The target was an Hpt domain-containing protein from Polaromonas.

Target sequence: MSRSRLELLQFMEAQRADYRRTLPEKMTQIEALWHDAQQAGEAPDKLGALERLAHSLHGTAGTYGFRDLSHAGHALELAVRALMDAGAAPTGAQQLQITQAINAVRLSLPSQSPLTLP

Starting minibinder sequence: MDESIRLFLEFLKEIKEENKDIISDEAKEMVTALIEAAERGDEEEVERRAEKLLRYVRRRIKEYDGEFFRFLERLLEEILKRLR

In silico complex, binder last:
């Protein structure tokens, strides 16, 4: 491998490693925001924060090549946005959709060990 | 132009294409102009356009806490380091 290609690879691995380290906290934030939104009934601030976090997850994970995580983030973003746009208490179907999207995010998290991810 | 600069710019081009539904139209245009300057071998224009894009990215980071724009900032900083 050429020196220049090694430099680009090392740069990208550093960016991926930095991002990967933020993901456990993001997962905790997602779960807390959804929990808090349910406790306060319709809690626009909590749903807004959840949507923004899911949007950021969709874009950034995609950039770093975490495609499953990016897709799960997008699904969560859309589900939360649909609930916000409805402006009413969530139906059971909406609650299930968001819960399923959060579970998909959780299952899509990359390992914190560099040896177990591409 | 240095090989590492060419590789980083080719990677920037790939990132633009892979994230075209996420990246603003303004940022896509700026990346395209930067890549076209690089393809012409115009190193002075590459530096000017990279600096312009970097200022744009830094403004977007201040307005939105965006990890994607912070990634772009780091990539552009590496490109500019190698040009100077």
């Amino acid at each position: 491998m050429s020196r220049s290609r090694l430099e680009l690879l090392q740069f990208m691995e550093a960016q991926r490693a930095d991002y990967r380290r933020t993901l456990p906290e993001k997962m905790t934030q997602i779960e807390a925001l959804w929990h808090d939104a349910q406790q306060a009934g319709e809690a626009p601030d909590k749903l807004g924060a959840l949507e923004r976090l899911a949007h950021s997850l969709h874009g950034t994970a995609g950039t770093y090549g975490f495609r499953d995580l990016s897709h799960a983030g997008h699904a969560l973003e859309l589900a939360v946005r649909a609930l916000m746009d409805a402006g009413a208490a969530p139906t059971g179907a909406q609650q299930l959709q968001i819960t399923q999207a959060i579970n998909a995010v959780r299952l899509s998290l990359p390992s914190q060990s560099p040896l177990t991810l591409p | 132009m240095d090989e590492s600069i060419r590789l980083f710019l080719e990677f920037l081009k790939e990132i633009k294409e892979e994230n075209k539904d996420i990246i603003s139209d303004e940022a896509k245009e700026m990346v395209t102009a930067l890549i076209e300057a690089a393809e012409r071998g115009d190193e002075e224009e590459v530096e000017r356009r990279a600096e312009k894009l970097l200022r744009y990215v830094r403004r977007r980071i201040k307005e939105y806490d965006g990890e994607f724009f912070r990634f772009l900032e780091r990539l552009l900083e590496e490109i500019l380091k190698r040009l100077r």

All structures and binding effects described here were computational predictions, not measurements.

In the first step, our model estimated that the binder substitution L75P diminished binding. Leu75, in the binder's fourth helix, had rested against target Phe11, whereas the proline variant could not be placed reliably on the target. Proline lacks the backbone NH that a helix uses for hydrogen bonding, so it may have distorted the helix as well as removing a nonpolar contact. The starting design was retained.

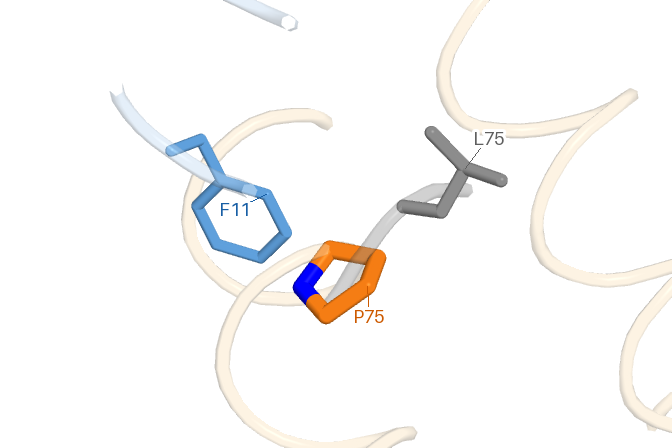
L75P beside target Phe11, with the old side chain in gray, the new one in orange and the target in blue. Each close-up shows one of several predicted models, with close polar atoms joined by dashes; the text follows the consensus of the predictions, so the two can differ.

Step 2 made the change E18Q, and the binder's predicted hold on the target was neither tighter nor looser. Neither glutamate nor glutamine at this helix 1 position kept up any contact with the target, which probably explained why the charge mattered little. The substitution was not kept.

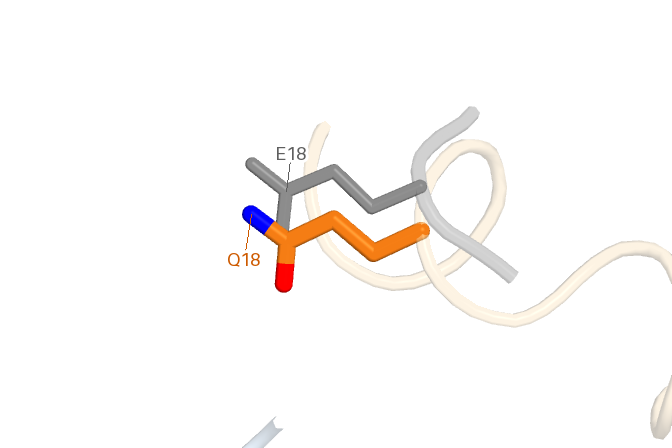
E18Q, with the old binder overlaid on the new pose and no target residue near enough to draw.

In terms of predicted binding, E3H with F68Q (step 3) was a setback from the best design so far. Binder Glu3, in helix 1, had lain against target Ser4, and binder Phe68, in helix 4, had grazed target Thr60 and Thr63. The variant gave no dependable binding arrangement and was discarded, with neither substitution identifiable as the cause.

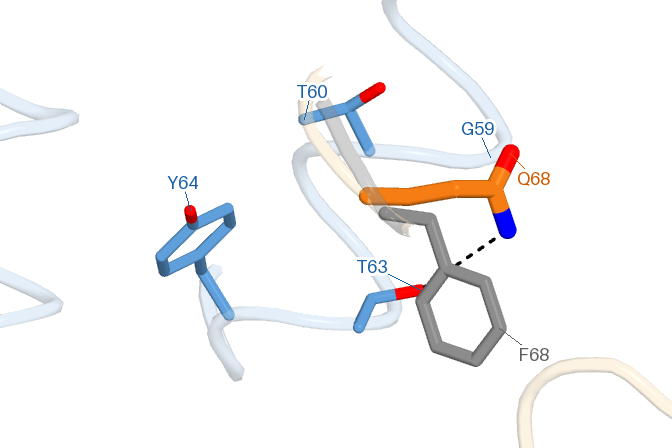
F68Q near target Gly59, Thr60, Thr63 and Tyr64.

At step 4, our model estimated that I22Q left binding about the same. Ile22, in a binder loop, had contacted target Gly59. Glutamine preserved that contact and hydrogen-bonded to the backbone and side chain of target His55, but binder Arg74 lost its salt bridge to target Asp18. The gain and loss may have offset each other, and isoleucine stayed.

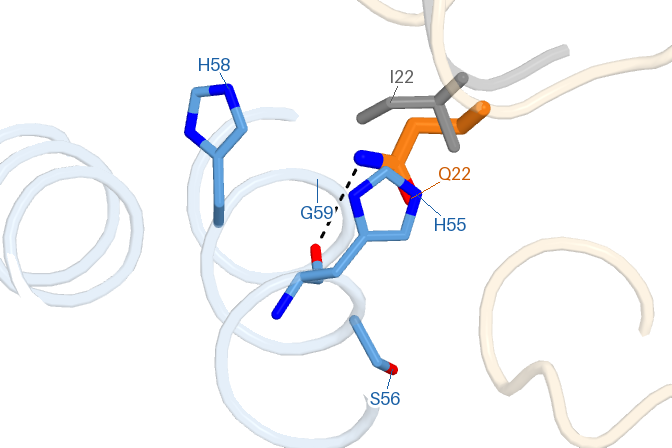
I22Q near target His55, Ser56, His58 and Gly59, with the old binder overlaid on the new pose.

Step 5 combined L7K and R82P, and the predicted hold on the target was far looser. Binder Leu7, in helix 1, had nestled against target Ser4 and Arg5, while binder Arg82, in helix 4, had formed a salt bridge with target Glu7. No credible complex emerged, and both substitutions were dropped. Lysine may have been repelled by target Arg5, and proline could not supply the salt bridge, but their effects were not separated.

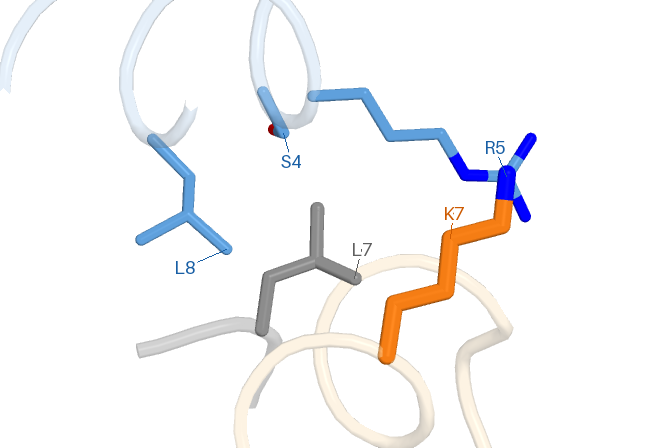
L7K near target Ser4, Arg5 and Leu8, with the variant overlaid on the earlier design's pose.

For predicted binding, S4Q with L75A (step 6) was a large step backward. The binder's Ser4, in helix 1, had touched the target's Ser4 and made a backbone hydrogen bond to it, and binder Leu75 had met target Phe11. The variant's position on the target was uncertain. Crowding by glutamine, lost nonpolar surface with alanine, or both could have been responsible, and the pair was set aside.

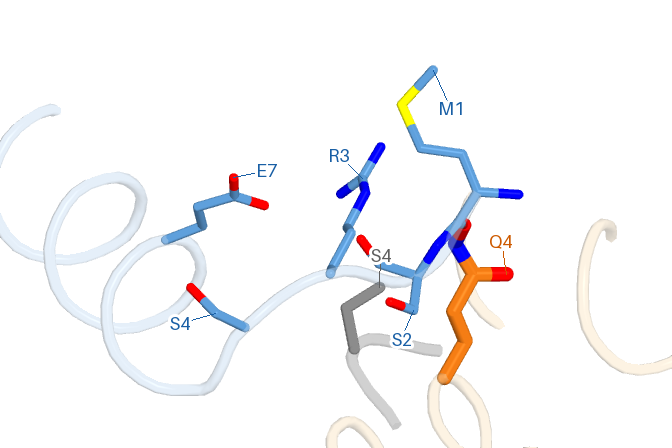
S4Q among target Met1, Ser2, Arg3, Ser4 and Glu7.

Our model estimated that F11H, in step 7, did not appreciably change binding. Like the binder's original Phe11 in helix 1, histidine lay against target Leu8 and Met12. A smaller, more polar ring apparently covered this nonpolar patch adequately, but it was not adopted.

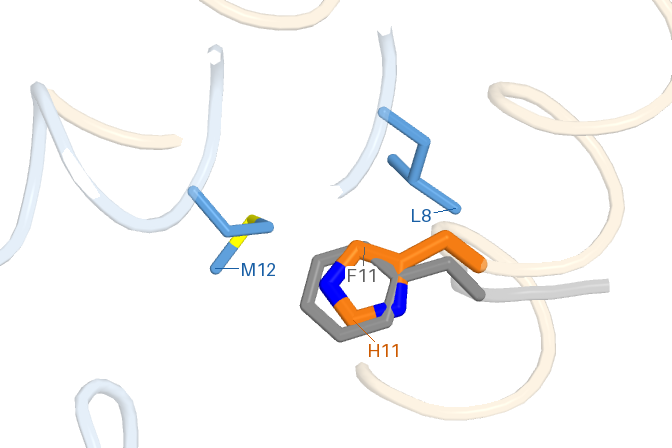
F11H beside target Leu8 and Met12.

The changes in step 8 were A27L and E67D, and the predicted hold was tighter. Binder position 27, in helix 2, had no lasting target contact with either side chain. In helix 4, Asp67 reproduced the contacts of Glu67, resting on target Tyr19 and Thr60 and forming a salt bridge with target Lys26. The contacts therefore did not explain the gain, and neither substitution could be credited alone. Both were carried forward in the new best design so far.

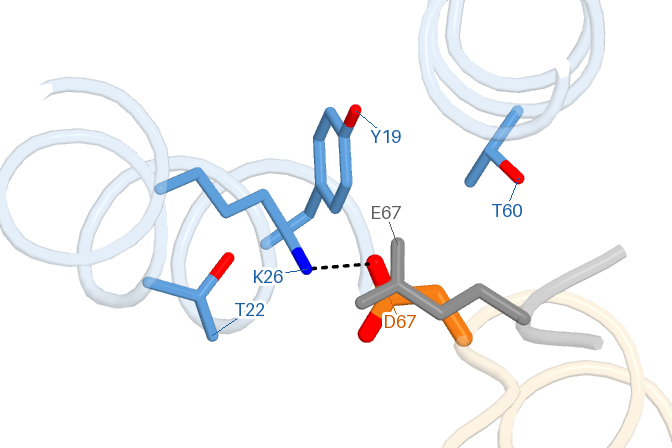
E67D among target Tyr19, Thr22, Lys26 and Thr60.

In terms of predicted binding, I15L (step 9) was neither a gain nor a loss. Binder Ile15, in helix 1, only brushed target Thr63 in the best design so far, and leucine made fuller contact with it. Exchanging these similar nonpolar side chains seemed to matter little, and isoleucine was retained.

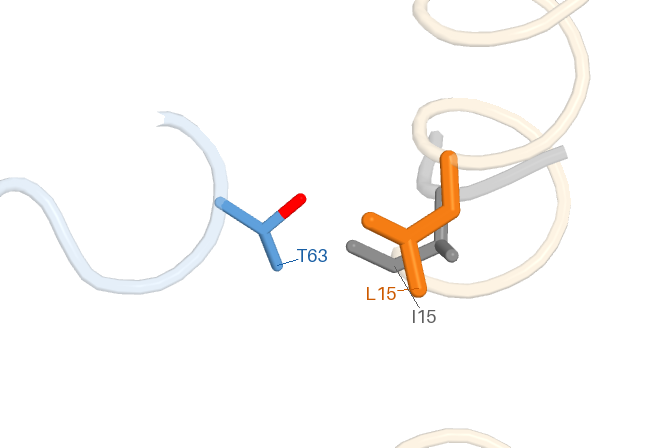
I15L beside target Thr63.

At step 10, our model estimated that D67V greatly diminished binding. Binder Asp67 had paired with target Lys26 while contacting target Tyr19 and Thr60, and the valine variant had no well-defined placement. Valine cannot form a salt bridge, so the result suggested that the negative charge shared by aspartate and glutamate was important here. Asp67 stayed.

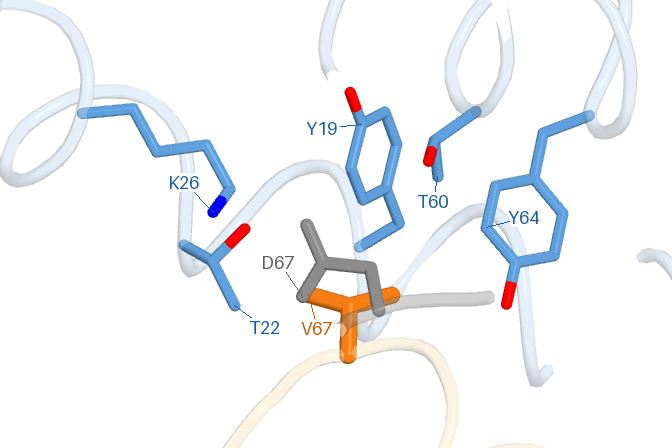
D67V among target Tyr19, Thr22, Lys26, Thr60 and Tyr64.

Step 11 introduced S4N, and the computed hold on the target was looser. Asparagine preserved the serine's packing and backbone hydrogen bond with target Ser4 and added a hydrogen bond to target Glu7, while binder Ile22 gained contact with target His55. These additions did not account for the decline, and the substitution was rejected.

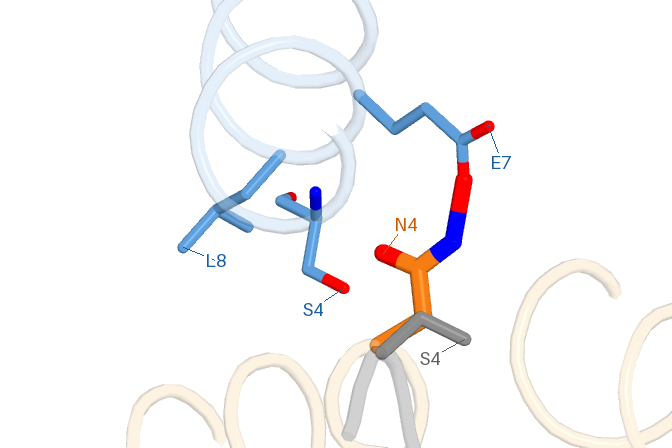
S4N near target Ser4, Glu7 and Leu8.

In modelled binding, E78L (step 12) fell behind the best design so far. Glutamate and leucine at this helix 4 position both leaned on target Phe11, but in the variant binder Phe8 lost its contact with that ring. Leucine may have disturbed the shared packing despite being more hydrophobic, and Glu78 was kept.

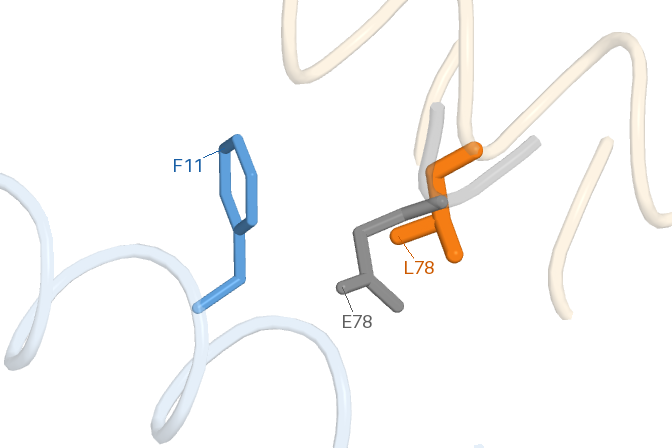
E78L beside target Phe11.

Our model estimated that F68T, in step 13, weakened binding. Binder Phe68 had made glancing contact with target Thr60, and threonine only skimmed target Ser56 and Thr60. Elsewhere, binder Ser4 lost its backbone hydrogen bond to target Ser4, and binder Arg74 lost its hydrogen bond to target Gln15. The large ring, which was retained, may thus have helped seat the binder as a whole.

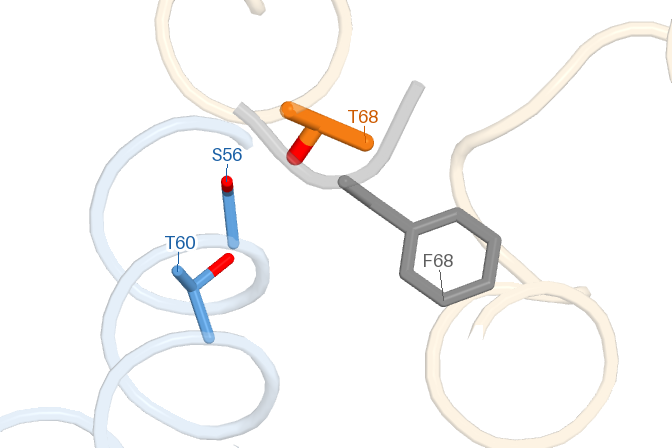
F68T near target Ser56 and Thr60.

Step 14 paired F8Y with L75W, and the predicted hold was much looser. Binder Phe8, in helix 1, had fitted against target Glu7, Leu8 and Phe11, with binder Leu75 meeting the same target ring. The variant could not be positioned with confidence and was discarded. Both new side chains were larger and carried a polar group, which may have suited this nonpolar cluster poorly, although neither was tested alone.

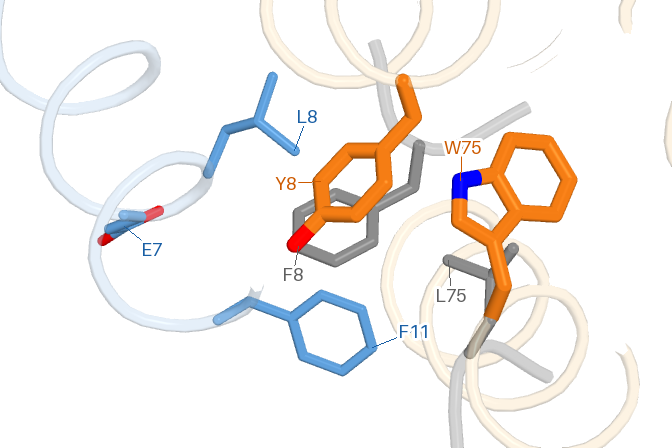
F8Y and L75W near target Glu7, Leu8 and Phe11.

In terms of predicted binding, I22R (step 15) was a large improvement over the best design so far. Binder Ile22 had only grazed target His55 and Gly59. Arginine lay against target Gly59 and hydrogen-bonded to its backbone and to target Thr60. In another loop, binder Tyr64 gained contact with target Arg52, and binder Asp65 gained a hydrogen bond to target Ser56. Glycine leaves the backbone of a helix exposed, and the long arginine plausibly reached acceptors that glutamine had missed and isoleucine could not use. I22R was carried forward.

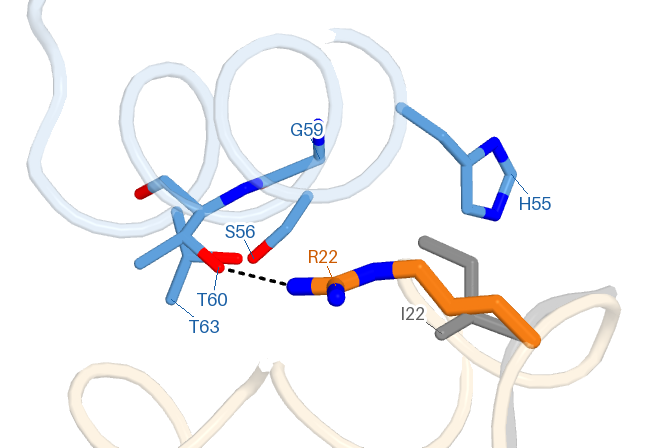
I22R among target His55, Ser56, Gly59, Thr60 and Thr63.

At step 16, our model estimated that D65E reduced binding. Binder Asp65 had hydrogen-bonded from its loop to target Ser56 and Thr60, whereas glutamate made no persistent contact. Binder Arg22 also lost its bond to the backbone of target Gly59. Since the charge was unchanged, the extra length probably misplaced the carboxylate, and aspartate was retained.

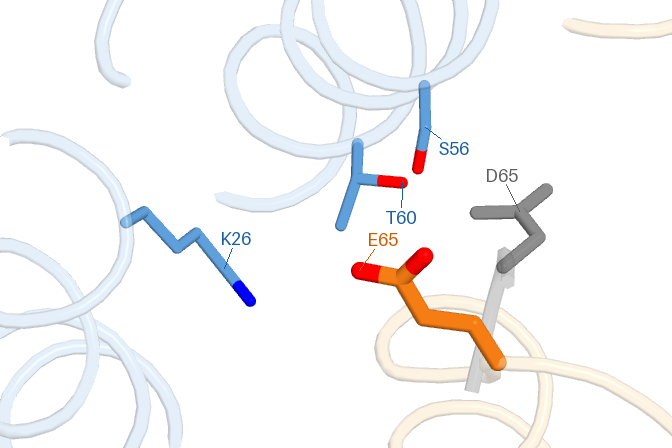
D65E near target Lys26, Ser56 and Thr60.

The change in step 17 was D65N, and the expected hold on the target was far looser. In place of the aspartate's hydrogen bonds, asparagine merely brushed target Ser56. Binder Arg22 lost its hydrogen bonds to target Gly59 and Thr60, and binder Tyr64 lost its packing against target Arg52, although binder Ser4 regained packing with target Ser4. Asparagine is about the size of aspartate but neutral, so this result and D65E together suggested that the local network needed both the charge and the short reach. Asp65 again stayed.

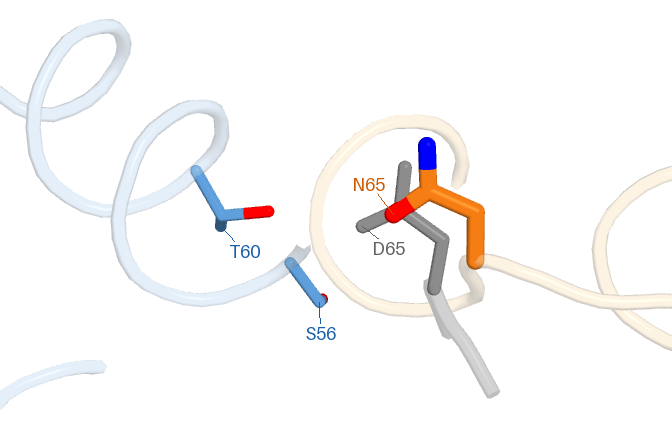
D65N near target Ser56 and Thr60.

For predicted binding, F71Y (step 18) was an improvement on the best design so far. Binder Phe71, in helix 4, had sat among target Phe11, Met12, Gln15, Thr63 and Tyr64. Tyrosine kept these contacts except that with Met12, and binder Phe68 settled against target Thr60. The hydroxyl may have suited the partly polar surroundings, but no new hydrogen bond appeared, so the reason remained uncertain. F71Y was carried forward.

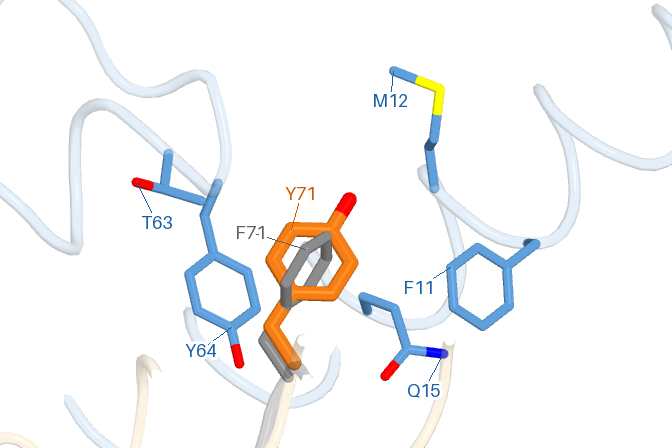
F71Y among target Phe11, Met12, Gln15, Thr63 and Tyr64.

Our model estimated that Y64R, in step 19, left binding essentially unchanged. The binder's loop residue Tyr64 had rested on target Arg52 and Ser56. Arginine still lay against Arg52, bringing like charges close, and binder Arg74 lost its hydrogen bond to target Gln15 and its salt bridge to target Asp18. The contacts did not explain why this was tolerated. Tyrosine was kept.

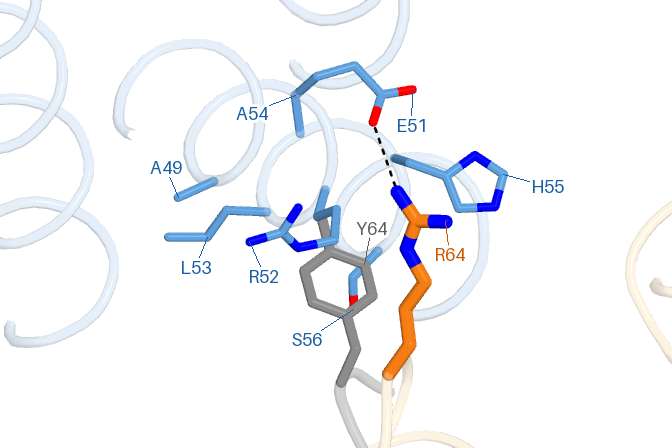
Y64R near target residues including Arg52, His55 and Ser56.

The best design overall came from step 18 and carried I22R, A27L, E67D and F71Y. It was predicted to bind far better than the starting design, and its interface was modelled with confidence.

Final minibinder sequence: MDESIRLFLEFLKEIKEENKDRISDELKEMVTALIEAAERGDEEEVERRAEKLLRYVRRRIKEYDGDFFRYLERLLEEILKRLR

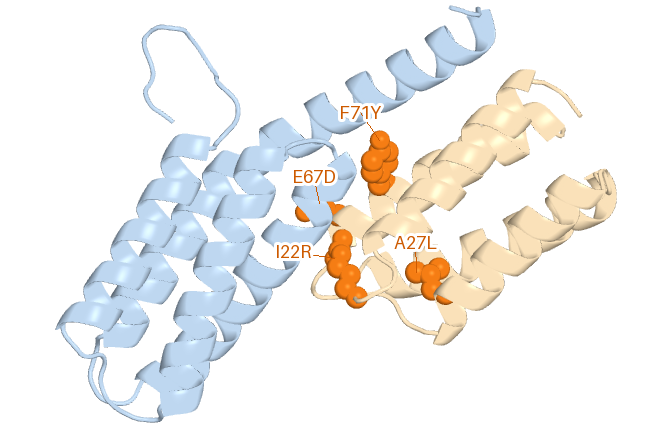
The whole final complex, with the target in pale blue, the binder in pale orange and the side chains that differ from the start as orange spheres.

Taken together, the predictions favored a binder that covered the target's nonpolar patch at Leu8, Phe11 and Met12 while placing polar groups precisely around target Lys26, Ser56, Gly59 and Thr60. The patch was covered by binder Phe8, Phe11, Tyr71 and Leu75, with binder Leu7, Arg74, Glu78 and Arg82 around it. Tyrosine was preferred to phenylalanine at binder position 71, and histidine was tolerated at 11. On the polar side, the predictions favored arginine at binder position 22 to reach target Gly59 and Thr60, aspartate at 65 for target Ser56 and Thr60, and an acidic residue at 67 for target Lys26. Phenylalanine was preferred to threonine at binder position 68.

The predictions argued against lengthening or neutralizing binder Asp65, and against valine at binder position 67, proline at 75, asparagine at 4 and leucine at 78. Every variant that replaced binder Leu75 fared worse, although alanine and tryptophan were tried only alongside other substitutions. Added hydrogen bonds or hydrophobicity did not by themselves ensure tighter predicted binding, so each side chain had to be judged together with its effects on the rest of the interface.